Editing a nanobody against a bacterial 4-carboxymuconolactone decarboxylase

The target was a bacterial 4-carboxymuconolactone decarboxylase, with this sequence: MPIEGFEAGLKVRREVLGDEYVDRAFEGVTDFDREFQEFVTATAWGQVWTRDGLSRRDRSLLNLGMLAALGKSTELATHIRAGLGNGVTPDEISEVFRQVFIYCGAPAARAARRIAKQVLRDQGVDA

The starting nanobody, numbered straight along its chain and not by an antibody scheme, was: DVQLVESGGGLVQPGGSLRLSCAASESISSINALAWYRQGPGEQRELVAVIGDDGRTWYADSVKGRFTISRDNAKNMVYLLMSNLRPEDTAVYYCNRQGFEPWGQGTQVTVSS

No binding experiment lies behind what follows, and every structure and outcome is a prediction.

The first candidate put leucine in place of Glu101 in the binder's CDR3, and in the predictions it looked like an improvement. The starting design had no reliable pose on the target, whereas this one settled into place. Leu101 made no steady contact, so the contacts did not explain the gain. Shedding a negative charge may have helped near a target stretch that carries Glu15, Asp19 and Glu20. This candidate became the template, the best design so far and the base for further edits.

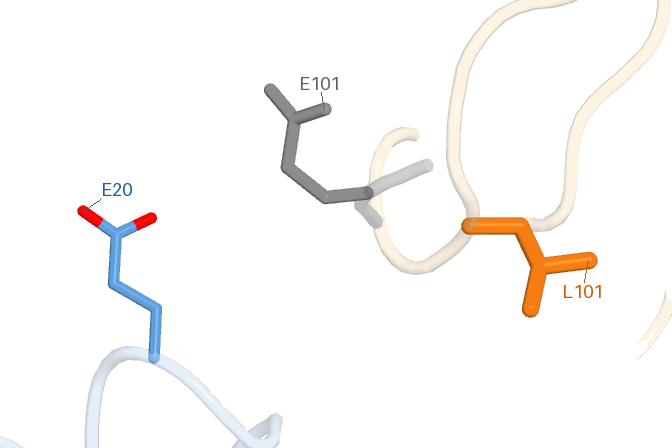
Leucine in place of Glu101, shown with target Glu20; in the close-ups, old side chains are gray, new ones orange and target residues blue. The close-ups each come from a single predicted structure, whose polar contacts are dashed; some don't hold up in repeat predictions, and the text doesn't count them.

The second candidate combined glutamate in place of Gln98 with proline in place of Gly99, both in CDR3, and was predicted to be highly detrimental to binding. In the template, Gln98 lay against target Leu84 and Gly85, at the end of a helix, and hydrogen-bonded to their backbone, while Gly99 grazed target Arg81. The candidate had no dependable pose. Glutamate cannot donate hydrogen bonds as glutamine does, and proline restricts a loop, so either could have been responsible.

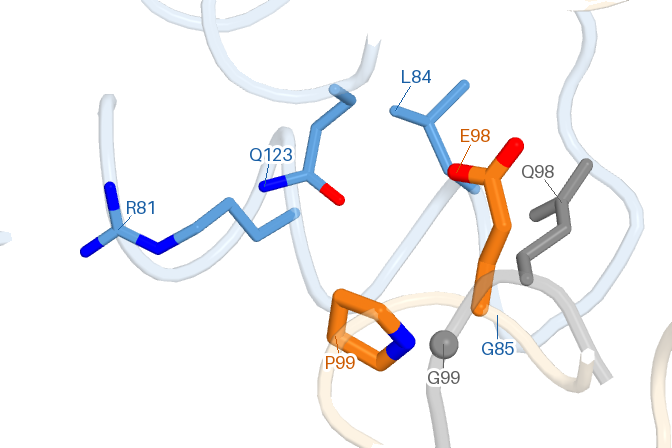
Glutamate in place of Gln98 and proline in place of Gly99, with target Arg81, Leu84, Gly85 and Gln123.

With leucine in place of Gly52 in CDR2 and phenylalanine in place of Gln98, the third candidate bound far less favorably than the template in the modelled complex. No convincing pose emerged. Gly52 had made no steady target contact, though a larger residue there could have disturbed its own loop. Phenylalanine may have been too bulky for the spot that Gln98 had occupied against target Leu84 and Gly85.

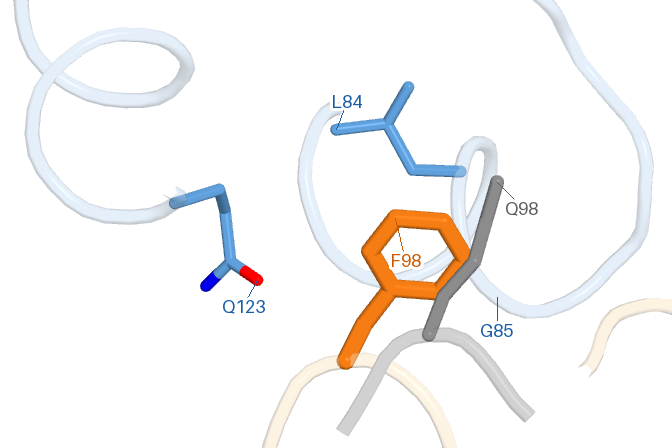
Phenylalanine in place of Gln98, with target Leu84, Gly85 and Gln123.

Following a single edit, aspartate in place of Gln98, the binder was expected to hold the target much less tightly. The pose that had set Gln98 against target Leu84 and Gly85 was no longer found with confidence. Backbone carbonyl oxygens at a helix end carry partial negative charge, so an acidic side chain was plausibly a poor neighbor for them.

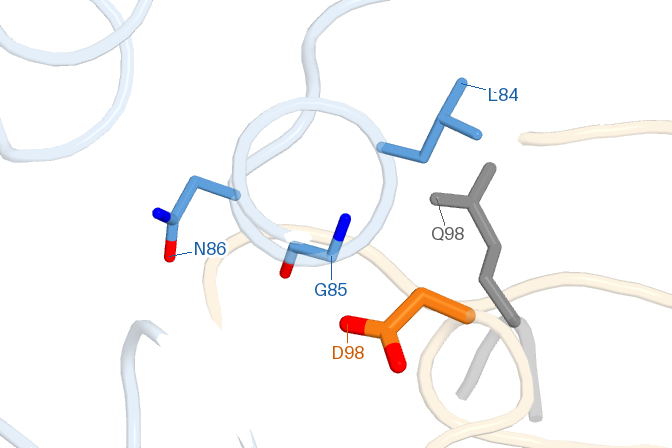
Aspartate in place of Gln98, with target Leu84, Gly85 and Asn86.

Tryptophan in place of Arg56, in the binder's CDR2, greatly weakened the interface according to the model. The arginine had formed a salt bridge with target Glu92 and rested against target Arg57, despite their like charges. With tryptophan, the binder had no reliable placement. A large neutral ring apparently could not make up for the lost charge pairing.

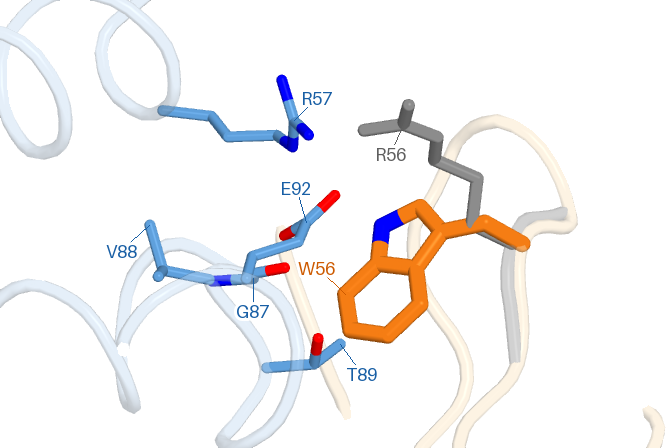
Tryptophan in place of binder Arg56, laid onto the template's pose, with target Arg57, Gly87, Val88, Thr89 and Glu92.

The next candidate carried phenylalanine in place of both Asn32, in CDR1, and Gln98, and its predicted performance was far worse than the template's. Asn32 had leaned on target Asn86 and hydrogen-bonded to it, right beside the hold of Gln98 on target Leu84 and Gly85. No trustworthy pose remained. The rings may have crowded this helix end, though their separate effects were unknown.

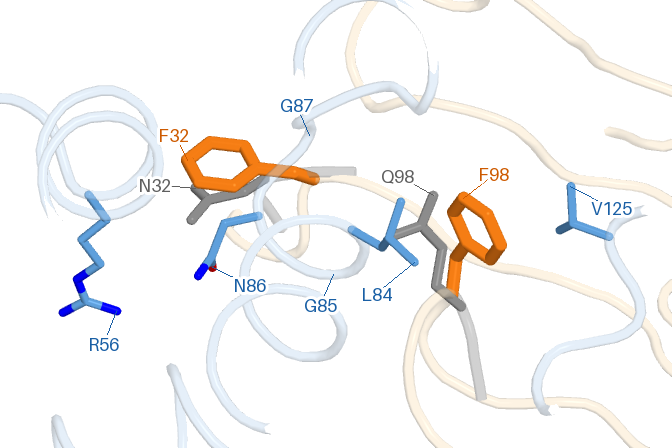
Phenylalanine in place of Gln98 and Asn32, with the target's Arg56, Leu84, Gly85, Asn86, Gly87 and Val125.

Aspartate in place of Asn32, together with phenylalanine in place of Gln98, looked like a large step backward in the predictions. The binder again lacked a firm pose, leaving no sign of the contacts with target Leu84, Gly85 and Asn86. Aspartate keeps asparagine's size but adds a charge. It could not be judged alone, because every candidate containing Phe98 had fared as poorly, whatever the other edit.

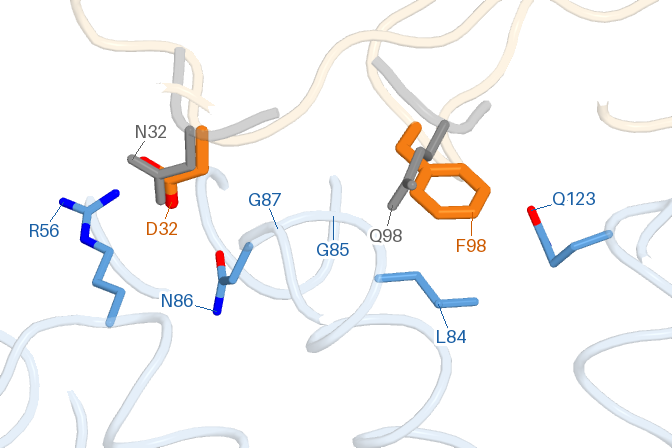
Phenylalanine in place of Gln98 and aspartate in place of Asn32, with the target's Arg56, Leu84, Gly85, Asn86, Gly87 and Gln123.

Applied alone, alanine in place of Gly99 was predicted to be roughly neutral for binding. Glycine had brushed target Arg81, and alanine brushed target Gln123 instead. Binder Gln44 lost its hydrogen bond to the backbone of target Arg121, as did binder Gln98 to that of Gly85. A methyl group seemed to fit without adding anything, and the template kept its glycine.

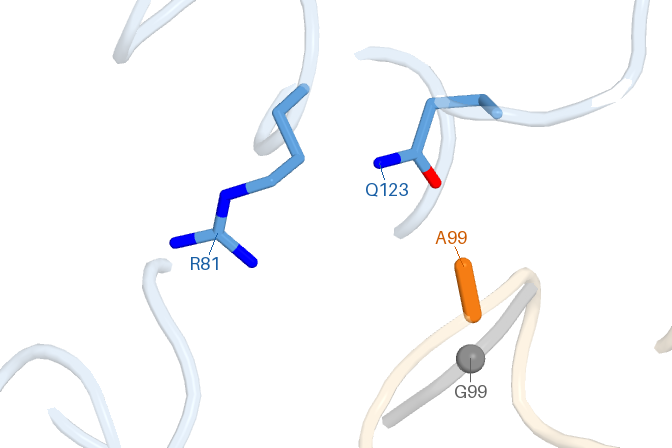
Alanine in place of Gly99, with target Arg81 and Gln123.

In the computed complex, a candidate with serine in place of binder Arg56 and proline in place of Arg97, in CDR3, bound much less favorably than the template. It had no settled pose. Serine could not reproduce the salt bridge to target Glu92, and proline could not donate the hydrogen bonds that Arg97 had made to the backbone of target Glu15 and Gly85. Either loss might have been enough.

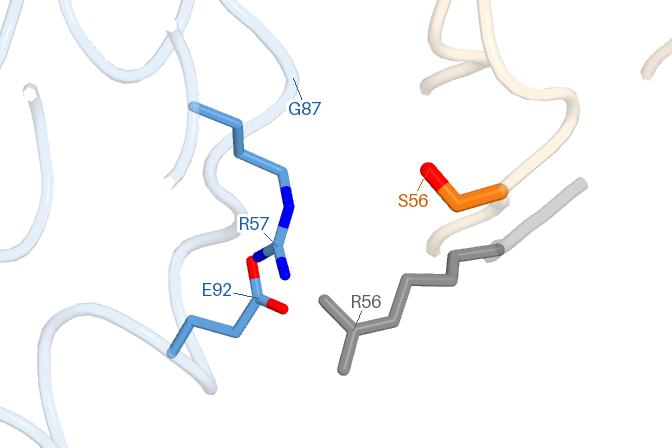
Serine in place of binder Arg56, with target Arg57, Gly87 and Glu92.

With glutamine in place of its Arg56, the binder was expected to grip the target far less tightly. Glutamine is fairly long and polar, and it removed the like charge beside target Arg57, yet no credible pose was found. Together with the tryptophan result, this suggested that the positive charge facing target Glu92 was worth more than any repulsion it caused.

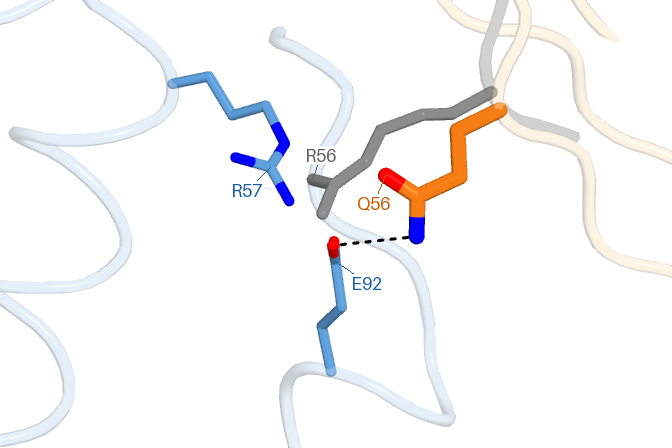
Glutamine in place of binder Arg56, with target Arg57 and Glu92.

Leucine in place of binder Arg56 and methionine in place of Trp58, both in CDR2, left the modelled interface much weaker. Trp58 had covered target Thr89, Pro90, Asp91 and Val125, next to the arginine's salt bridge with Glu92. The candidate could not be placed with confidence. Methionine lacks tryptophan's broad, flat face, but losing the arginine could have accounted for the result by itself.

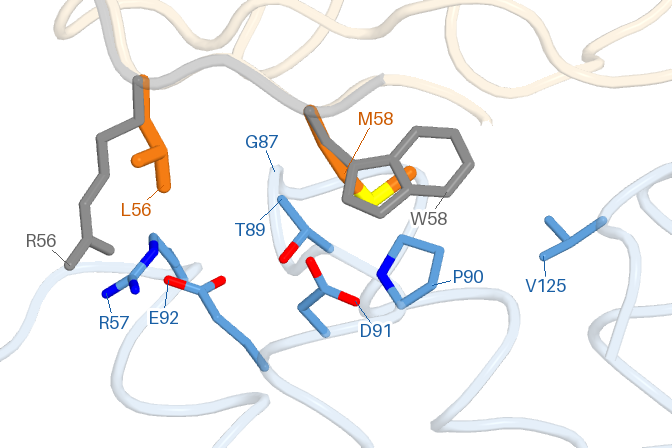
Methionine in place of Trp58 and leucine in place of binder Arg56, laid onto the template's pose, with target Arg57, Gly87, Thr89, Pro90, Asp91, Glu92 and Val125.

A form with isoleucine in place of Asn32 and serine in place of Arg97 was predicted to perform far worse than the template. Its pose was unresolved. Isoleucine had no polar group to replace the hydrogen bond from Asn32 to target Asn86, and serine was probably too short to reach the backbone of target Glu15 and Gly85 as Arg97 had. The blame could not be divided between them.

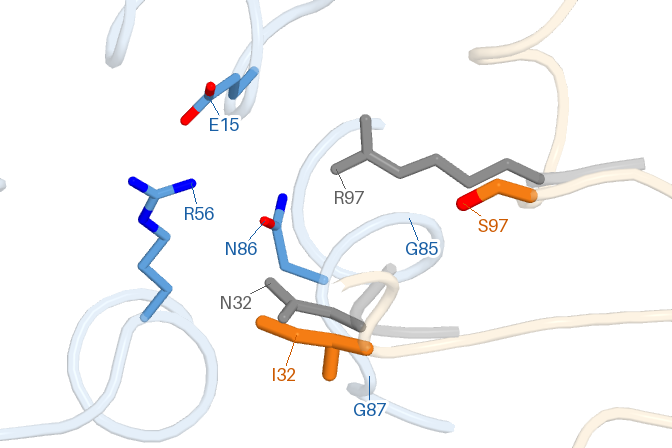
Isoleucine in place of Asn32 and serine in place of Arg97, with the target's Glu15, Arg56, Gly85, Asn86 and Gly87.

Proline in place of Phe100, in CDR3, looked like a major setback in the model. The phenylalanine had nestled against target Leu17, Gly18, Arg81 and Gly85, and with proline no reliable pose survived. Glycines leave backbone exposed for a flat ring to lie on. Proline offered much less surface and may also have bent the loop.

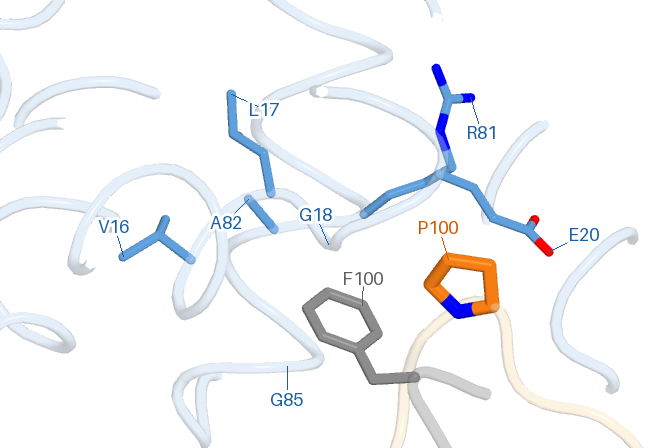
Proline in place of Phe100, with target Val16, Leu17, Gly18, Glu20, Arg81, Ala82 and Gly85.

Alanine in place of Gln98 was predicted to be highly beneficial for binding. The glutamine's side-chain hydrogen bonds to target Leu84 and Gly85 disappeared, but alanine still sat against Leu84, and its own backbone now hydrogen-bonded to that of Gly85. Binder Ala33 also came to rest on Gly85. The gain came despite binder Gln44 and Arg97 losing hydrogen bonds to the backbone of target Arg121 and Gly85, respectively, and Trp58 leaving target Asp91. A small neutral side chain probably let the loop fit the helix end more closely, which acidic or aromatic ones would not. This candidate became the template.

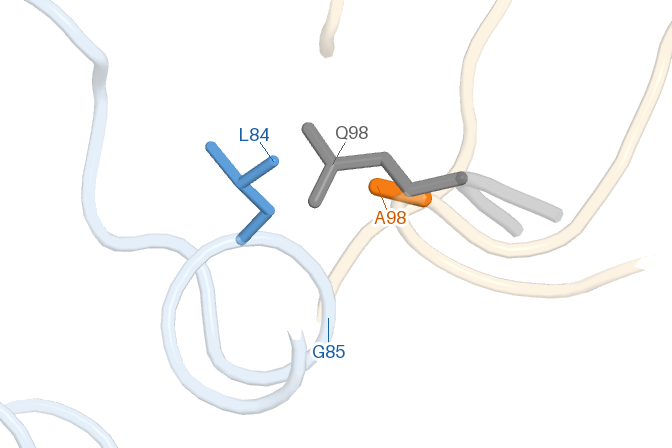
Alanine in place of Gln98, with target Leu84 and Gly85.

With isoleucine in place of Ala98 and alanine in place of Gly99, the next candidate bound far less favorably than the new template in the calculations. Ile98 touched target Leu84 and Gly85 but lacked the backbone pairing with Gly85. Ala99 only skimmed target Arg81 and Gln123, where the glycine's backbone had hydrogen-bonded to Arg81, and binder Arg97 lost its bond to the backbone of target Glu15. Since Ala99 had been tolerated earlier, the branched isoleucine was the likelier cause, although that earlier template was different.

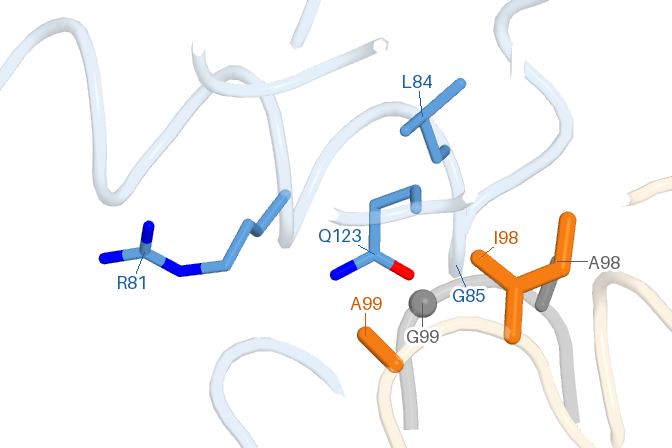
Isoleucine in place of Ala98 and alanine in place of Gly99, with target Arg81, Leu84, Gly85 and Gln123.

Following two CDR1 edits, serine in place of Asn32 and glycine in place of Ala33, the binder was expected to hold the target more tightly. Ser32 stayed against target Asn86 without the old hydrogen bond. Ala33 had rested on target Gly85 and paired with its backbone, whereas Gly33 only lightly touched the stretch from Leu84 to Gly87. In the framework, binder Asp1 gained contact and a hydrogen bond with target Asp19, and binder Tyr37 gained a hydrogen bond to target Gln123. The smaller residues may have let the whole nanobody reseat itself, but neither could be credited alone. Both were carried into the template.

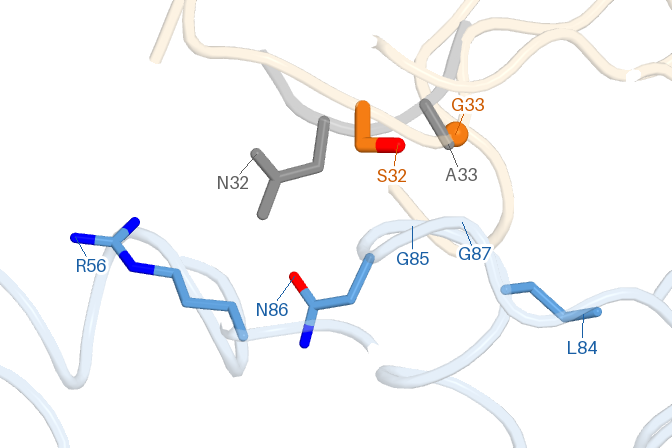
Serine in place of Asn32 and glycine in place of Ala33, with the target's Arg56, Leu84, Gly85, Asn86 and Gly87.

Arginine in place of Trp58, with leucine in place of Gly99, sharply weakened the predicted interface. Trp58 had been lying across target Thr89, Pro90, Asp91 and Val125, and the backbone of Gly99 had been hydrogen-bonding to target Arg81 and Gln123. No secure pose was found. Arginine may have suited the partly nonpolar patch poorly, or leucine may have been too large for so close an approach.

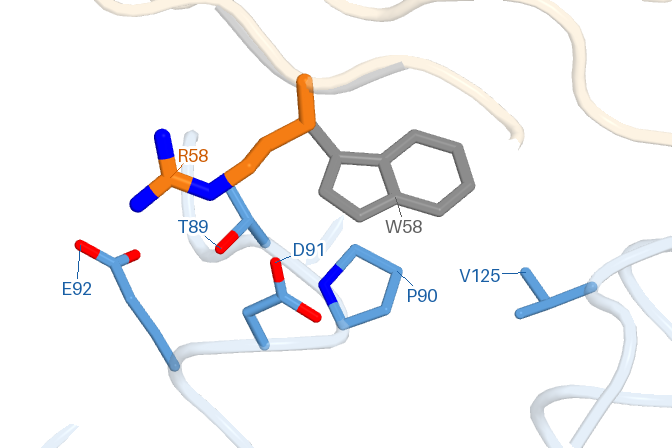
Arginine in place of Trp58, laid onto the template's pose, with target Thr89, Pro90, Asp91, Glu92 and Val125.

The best design overall carried Ser32, Gly33, Ala98 and Leu101. It was predicted to bind far better than the start, with moderate confidence in its interface, and its sequence was: DVQLVESGGGLVQPGGSLRLSCAASESISSISGLAWYRQGPGEQRELVAVIGDDGRTWYADSVKGRFTISRDNAKNMVYLLMSNLRPEDTAVYYCNRAGFLPWGQGTQVTVSS

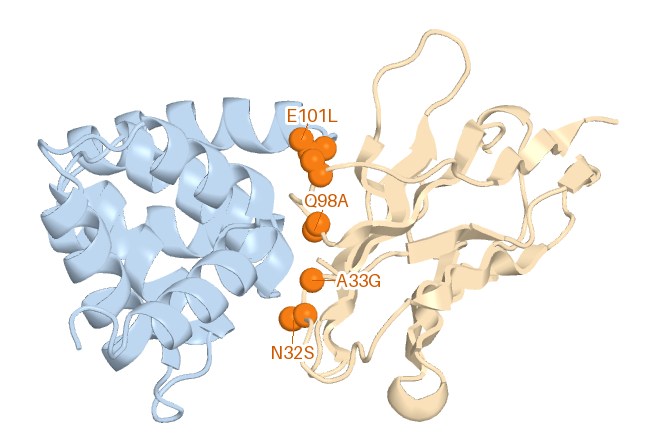
The whole final complex, with the target pale blue, the binder pale orange and side chains that differ from the start as orange spheres.

For this target, the predictions favored a close fit around the helix end at Leu84, Gly85 and Asn86. That meant alanine at binder position 98, glycine at 99 (alanine was tolerated in one template), and the small pair Ser32 and Gly33. Around these, they favored keeping binder Arg56 for its salt bridge with target Glu92, and Phe100 for its ring against target Gly18. Binder Arg97 reached target Glu15, Gly85 and Asn86, and Trp58 covered target Thr89, Pro90, Asp91 and Val125; both seemed worth keeping, though neither was edited alone. The framework contributed too, with Asp1 at target Asp19, Tyr37 at Gln123, and Leu47 at Gly124 and Val125. The changes to avoid, by these predictions, were acidic, aromatic or branched residues at binder position 98, neutral replacements for its Arg56, proline within positions 97 to 100, and a return to glutamate at 101.